Designing a minibinder against an EthD domain protein

The target is an EthD domain-containing protein from Chloroflexota, and the sequence used here may be just one domain of it. Its binding site spans a helical surface and neighboring strands and loops.

Target sequence: MKLIALYKEPPDPAAFEKAYFNTHLPLIAKVPGLRRTAITRIRRTLVGDGYSLMAEMYFQDDEVFKAAMKSPEMEAAGDNLNSFADGLVTMMFGAE

Starting binder, 86 residues: SKKEQLRNAIIALLYIDPSDKAYYDEEKNTVVLDGKEEVDLDKLSEEELIKLLEKVIKIQEKEFKKKGYSLWPIRFVRRELKRLKQ

Modelled complex:
């Protein structure tokens, strides 16, 4: 099971980079049951809406994912995300 | 489509914490409320889907508060609903 976040180009890319990598990712690392985080810097959009960054957060199974989504650590990460990326993120979850 | 986005939001909130108050039946593509009311997601208009999502948000918020769960998923879906109603 994984949580996927796609980010539109931020109005201030330098500020976004600092907030994301210096504050947001450390908060994400505290989320219970998180096995791996993969970050993709999107170079080009061939068709459709454009995005600049994709984050994938991997969980061992469905029950671990559900618990993580309900955790105070995920809440802290989500609140932090809203402080610098409100309106920029599309979120989805799914299975491999 | 707006309808698909509304259906997905309803399903996602119920997927995270299904209960006797509300759960999603994937085989029938229905939401079951209070173990009695079955709502076929394929048969609802956009307006009816908005009303159902508002109802599911209220149910899940009450359940999450009772259980001491983070409300972050509910706040996220509320923001998405606001965007979809524009």
């Amino acid at each position: 099971m994984k949580l996927i976040a796609l980010y539109k180009e931020p109005p201030d890319p330098a500020a976004f980079e600092k907030a994301y990598f210096n504050t947001h990712l450390p908060l994400i690392a505290k989320v219970p049951g998180l096995r791996r985080t993969a970050i993709t810097r999107i170079r080009r959009t061939l068709v459709g809406d454009g995005y600049s960054l994709m984050a994938e957060m991997y969980f061992q199974d469905d029950e671990v994912f559900k618990a993580a989504m309900k955790s105070p650590e995920m809440e802290a990460a989500g609140d932090n995300l809203n402080s610098f990326a409100d309106g920029l993120v599309t979120m989805m979850f799914g299975a491999e | 489509s707006k309808k698909e986005q509304l259906r997905n939001a309803i399903i996602a909130l119920l997927y995270i914490d299904p209960s006797d108050k509300a759960y999603y039946d994937e085989e029938k593509n229905t939401v079951v409320l209070d173990g009695k009311e079955e709502v076929d997601l394929d048969k609802l208009s956009e307006e009816e889907l908005i009303k159902l999502l508002e109802k599911v948000i209220k149910i899940q918020e009450k359940e999450f508060k009772k259980k001491g769960y983070s409300l972050w998923p509910i706040r996220f879906v509320r923001r998405e609903l606001k965007r979809l109603k524009q």

All structures and binding changes here come from computer prediction, not lab measurement. Each mutant is built on and compared with the baseline, the best design so far.

1. What does Y15P do? Binder Y15, in helix 1, rests against target M1, D62, F65, K66 and F93 and hydrogen bonds to D62. The result is a predicted loss, so tyrosine stays. The binder can no longer be placed reliably, probably because proline removes the aromatic ring and strains the helix.

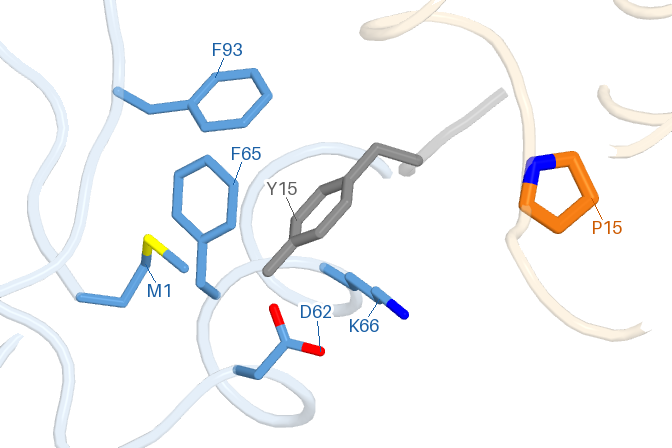
Y15P overlaid on the earlier pose, with the old side chain gray, the new one orange, and target M1, D62, F65, K66 and F93 blue. Here and below, any dashes link polar atoms that lie close in one sampled model; the description keeps to bonds found in a majority of the models.

2. How do Y69G and W72Y fare together? The binder's loop residue Y69 touches target K70, while W72 in helix 3 covers target M69, M74, E75, G78 and M91. Predicted binding is about the same, and neither is kept. G69 makes no steady contact, but Y72 reaches all of tryptophan's partners. Binder I16 loses its backbone hydrogen bond to K70 and gains contact with target F93, so the changes may offset each other.

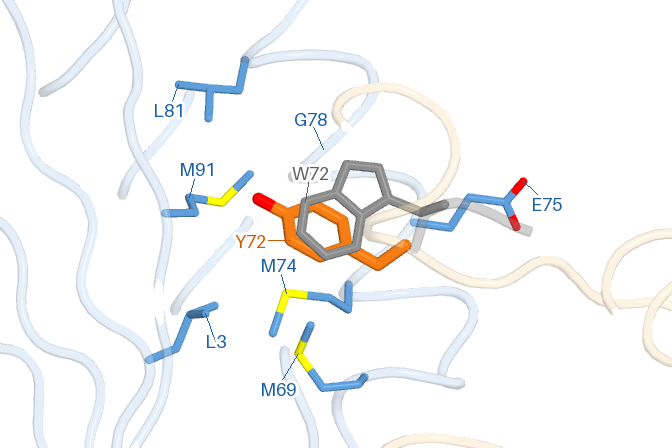
W72Y beside target M69, M74, E75, G78 and M91.

3. What about I74V and E80Q, at two helix 3 positions with no steady target contact? The calculation is indifferent, and the baseline stands. Neither new residue engages the target, which may be why, although binder W72 loses touch with target M91.

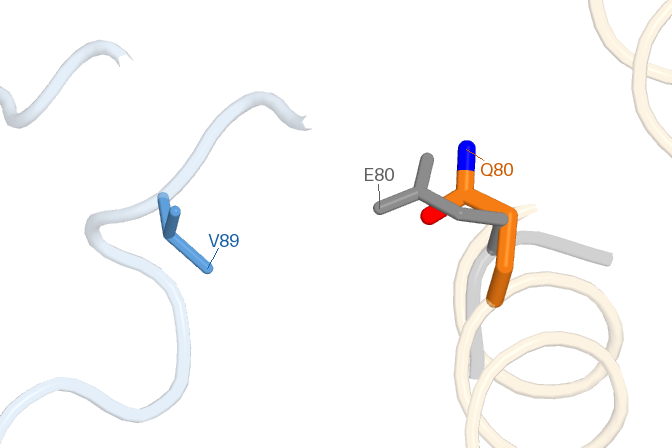
E80Q near target V89.

4. How does Y15I affect the contact with target M1, D62, F65, K66 and F93? The modelled interaction gets weaker, and the mutation is dropped. No dependable binding arrangement emerges. Isoleucine is hydrophobic, but its short, branched shape probably cannot replace a flat ring.

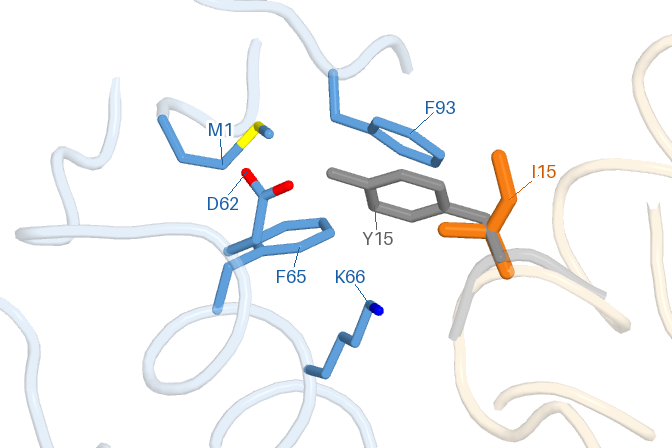
Y15I among target M1, D62, F65, K66 and F93.

5. What happens when W72T shrinks the side chain covering target M69, M74, E75, G78 and M91? Predicted binding holds level, and tryptophan stays. T72 hydrogen bonds to E75, binder L71 adds a backbone hydrogen bond to it, and binder R79 forms a salt bridge with target D86. These polar links may compensate for lost packing, including that of binder F76 against M91.

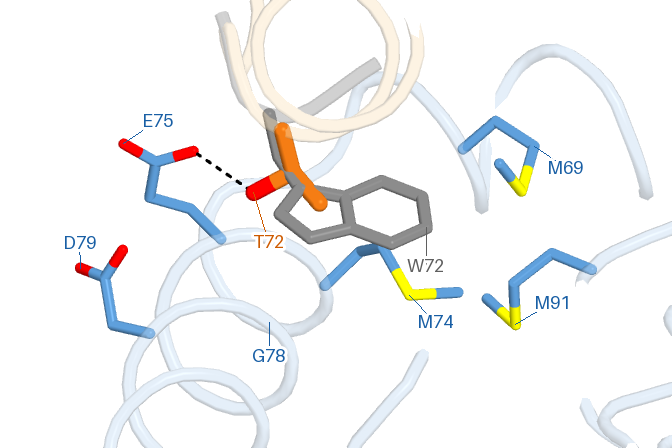
W72T beside target M69, M74, E75, G78 and M91.

6. What does D17L do to the binder loop, where aspartate forms a salt bridge with target K70? It is expected to hurt binding and is discarded. The binder's placement becomes uncertain, plausibly because leucine cannot pair with the lysine's positive charge.

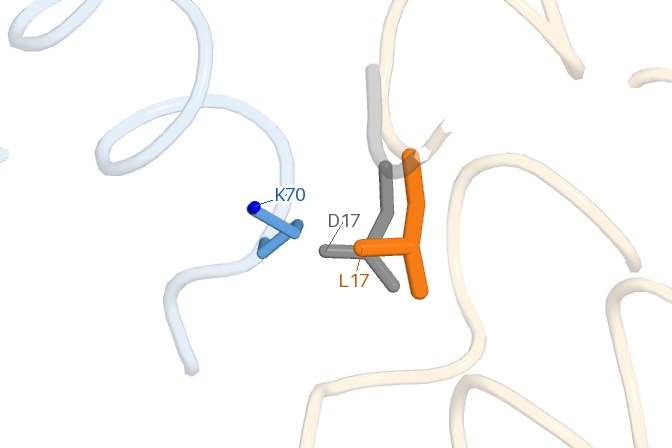
D17L next to target K70.

7. How does Y15F fare, given that tyrosine hydrogen bonds to target D62 and also touches M1, F65, K66 and F93? It brings a predicted gain and becomes the baseline. F15 keeps all five neighbors without the hydrogen bond. The ring seems to be what counts, and the hydroxyl may not repay the cost of shedding its water.

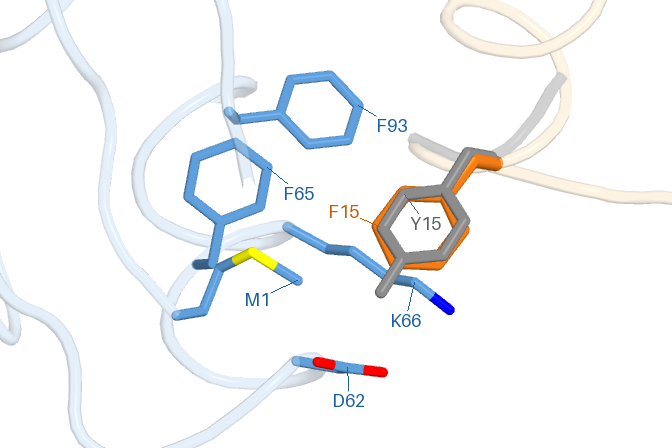
Y15F among target M1, D62, F65, K66 and F93.

8. What does W72Y do alone, replacing the ring against target M69, M74, E75, G78 and M91? The prediction hardly moves, so the baseline is unchanged. Y72 touches only E75 and G78, while binder P73 loses target M69 and binder R83 loses its salt bridge to target D86. Broad packing at position 72 appears dispensable.

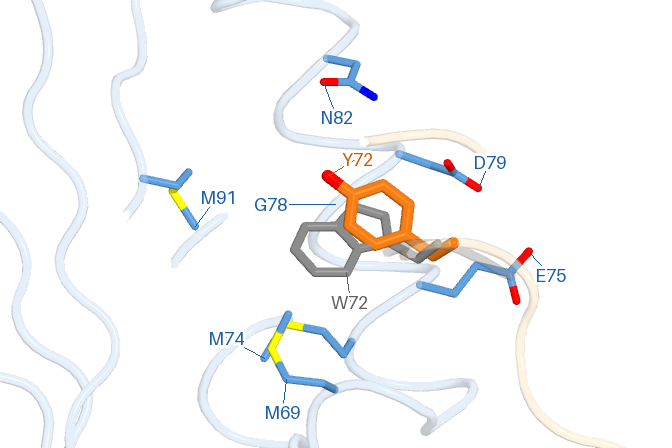
W72Y with target M69, M74, E75, G78 and M91.

9. What if D17A puts a small side chain in place of target K70's salt bridge partner? This is predicted to diminish binding, and aspartate remains. A17 only grazes K70. Since both leucine and alanine fall short, the missing charge is a likelier cause than size.

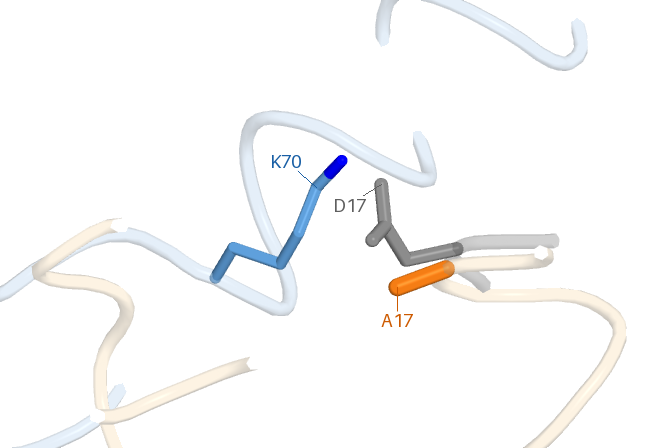
D17A next to target K70.

10. How do A12D and Y69Q combine? Binder A12 in helix 1 sits against target F93, and binder Y69 against target K70. The calculation disfavors the pair, which is dropped. The complex has no reliable geometry. A charge pressed against nonpolar F93 is a plausible cause, but neither mutation is tested alone.

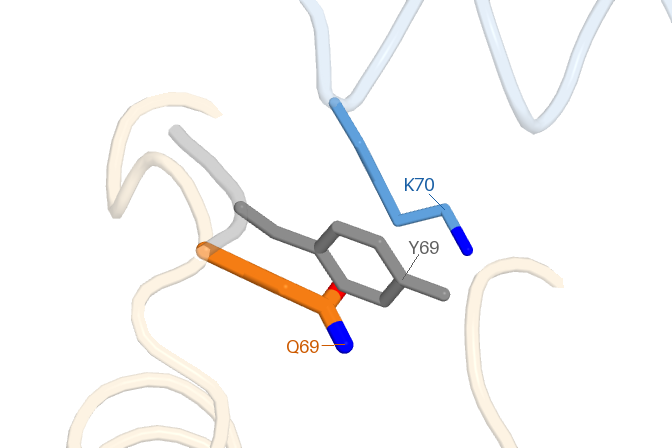
Y69Q next to target K70.

11. Does V77A matter, at a helix 3 position without steady target contact? The modelled interaction gets stronger, and A77 joins the baseline. It makes no steady contact either, and the links from binder P73 to target M69 and binder R83 to target D86 disappear. The contacts do not explain this gain.

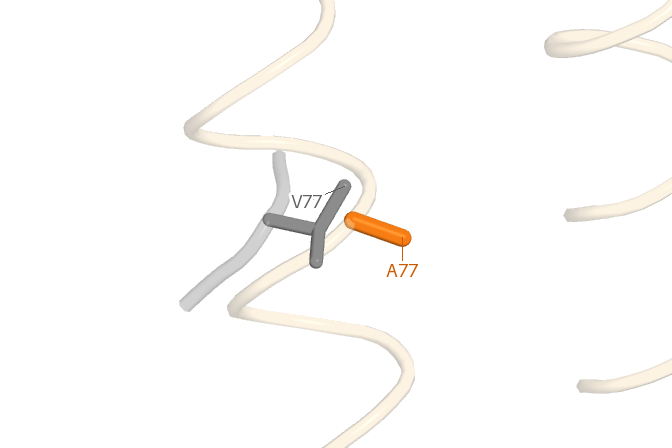
V77A, with no target residue close enough to draw.

12. What comes of P18D, at a loop position that has no lasting contact with the target? It is expected to help binding and is carried forward. D18 does not engage the target itself, but binder D17 now nestles against target K70, and binder R75 against target E75. Removing proline may let the loop settle more closely.

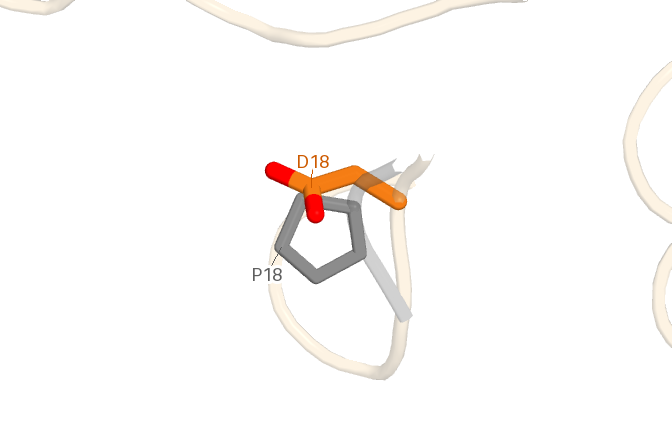
P18D, with no target residue close enough to draw.

13. How does F64M work alongside W72Y? Binder F64 in helix 2 touches target K70, and W72 covers target M69, M74, E75, G78 and M91. The calculation favors the pair, and both are kept. M64 still meets K70, Y72 retains M74, E75 and G78, and binder S70 and R75 lose their packing against E75. W72Y alone made little difference earlier, hinting that flexible methionine helps, but the baseline has since changed and the credit remains shared.

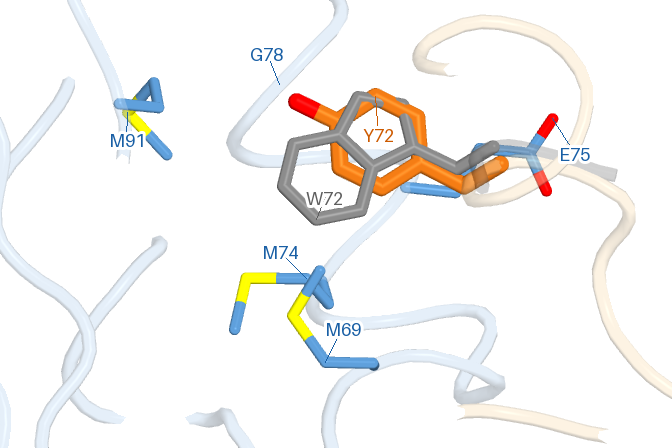
W72Y among target M69, M74, E75, G78 and M91.

14. What about E61K with F76L? Binder E61 in helix 2 has no steady target contact, while F76 in helix 3 touches target M69 and M91. Together they are predicted to boost binding, and both enter the baseline. L76 retains only M91, and K61 finds no regular partner. Leucine's fit or the charge reversal could be responsible, but the contacts do not settle it.

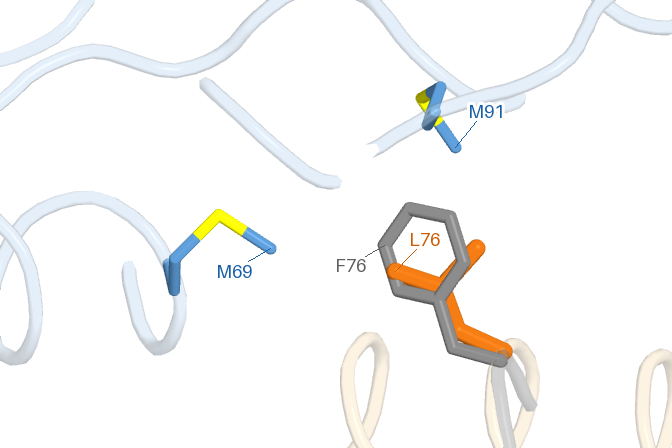
F76L beside target M69 and M91.

15. What does Y69F do to the binder ring lying against target K70? Modelled binding is essentially unchanged, and tyrosine stays. F69 keeps the contact, suggesting that the hydroxyl adds little.

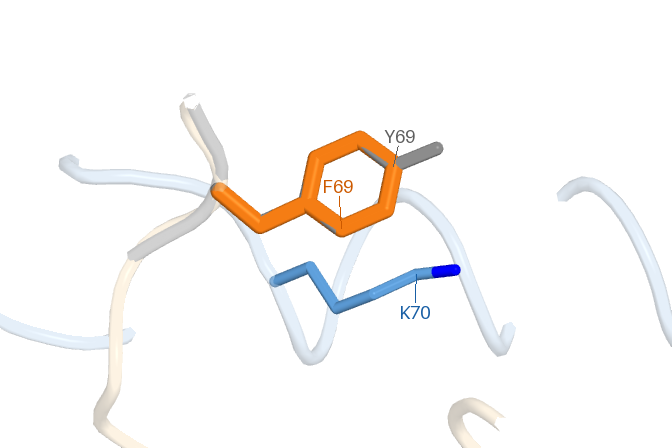
Y69F next to target K70.

16. And what if Y69L takes that ring away from target K70? The prediction is again level, leaving the baseline in place. L69 touches K70, and binder Y72 picks up target M69. Aromatic character seems unnecessary here.

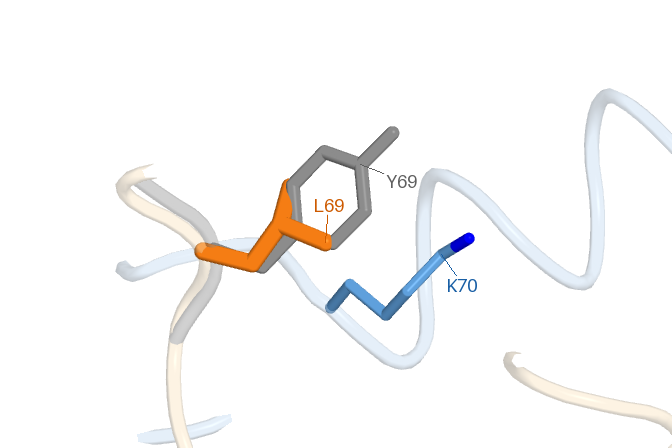
Y69L next to target K70.

17. How does F15Q fare where phenylalanine meets target M1, D62, F65, K66 and F93? It gives a predicted loss, so F15 stays. Q15 makes only a backbone hydrogen bond to K66, and binder A12 loses F93. Polar, flexible glutamine probably cannot cover this patch as a ring does.

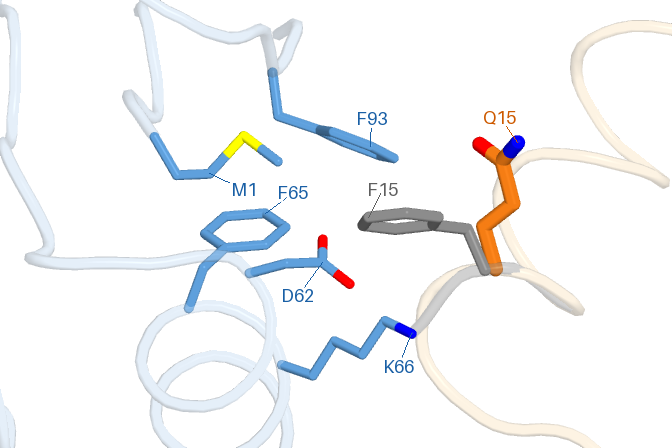
F15Q among target M1, D62, F65, K66 and F93.

The best design is mutant 14, carrying Y15F, P18D, E61K, F64M, W72Y, F76L and V77A. It shows a large predicted gain over the start, with a confidently modelled interface.

Final sequence: SKKEQLRNAIIALLFIDDSDKAYYDEEKNTVVLDGKEEVDLDKLSEEELIKLLEKVIKIQKKEMKKKGYSLYPIRLARRELKRLKQ

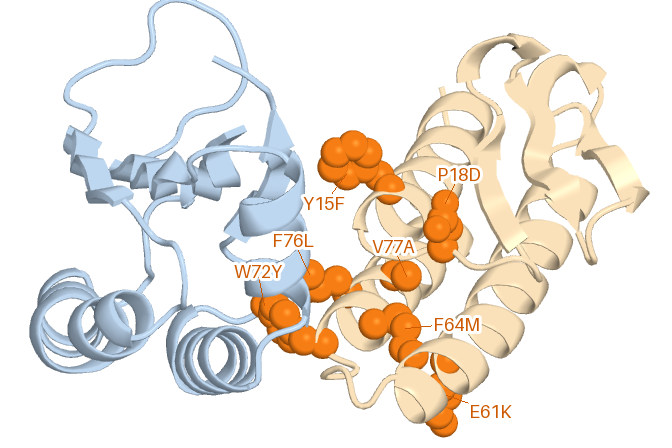
The final complex, with the target pale blue, the binder pale orange and the mutated side chains as orange spheres.

Against this target, the predictions favor two anchors. One is an aromatic ring at binder position 15, preferably phenylalanine, on the patch around target F65 and F93. The other is a negative charge at position 17, where aspartate pairs with target K70. Binder I16 and S70 hold that lysine through backbone hydrogen bonds, with M64, Y69 and P73 gathered around it.

Along helix 3, the favored design sets L76 against target M91 and offers arginines to the target's acids, R75 to E75 and D79, and R79 to D86, though neither arginine is varied. Binder position 72 tolerates tryptophan, tyrosine or threonine, and position 69 accepts tyrosine, phenylalanine or leucine. Binder D18 and A77 are favored despite lacking steady target contacts. The calculations argue against nonaromatic residues at 15, nonpolar ones at 17 and, less certainly, a charge in place of the small A12.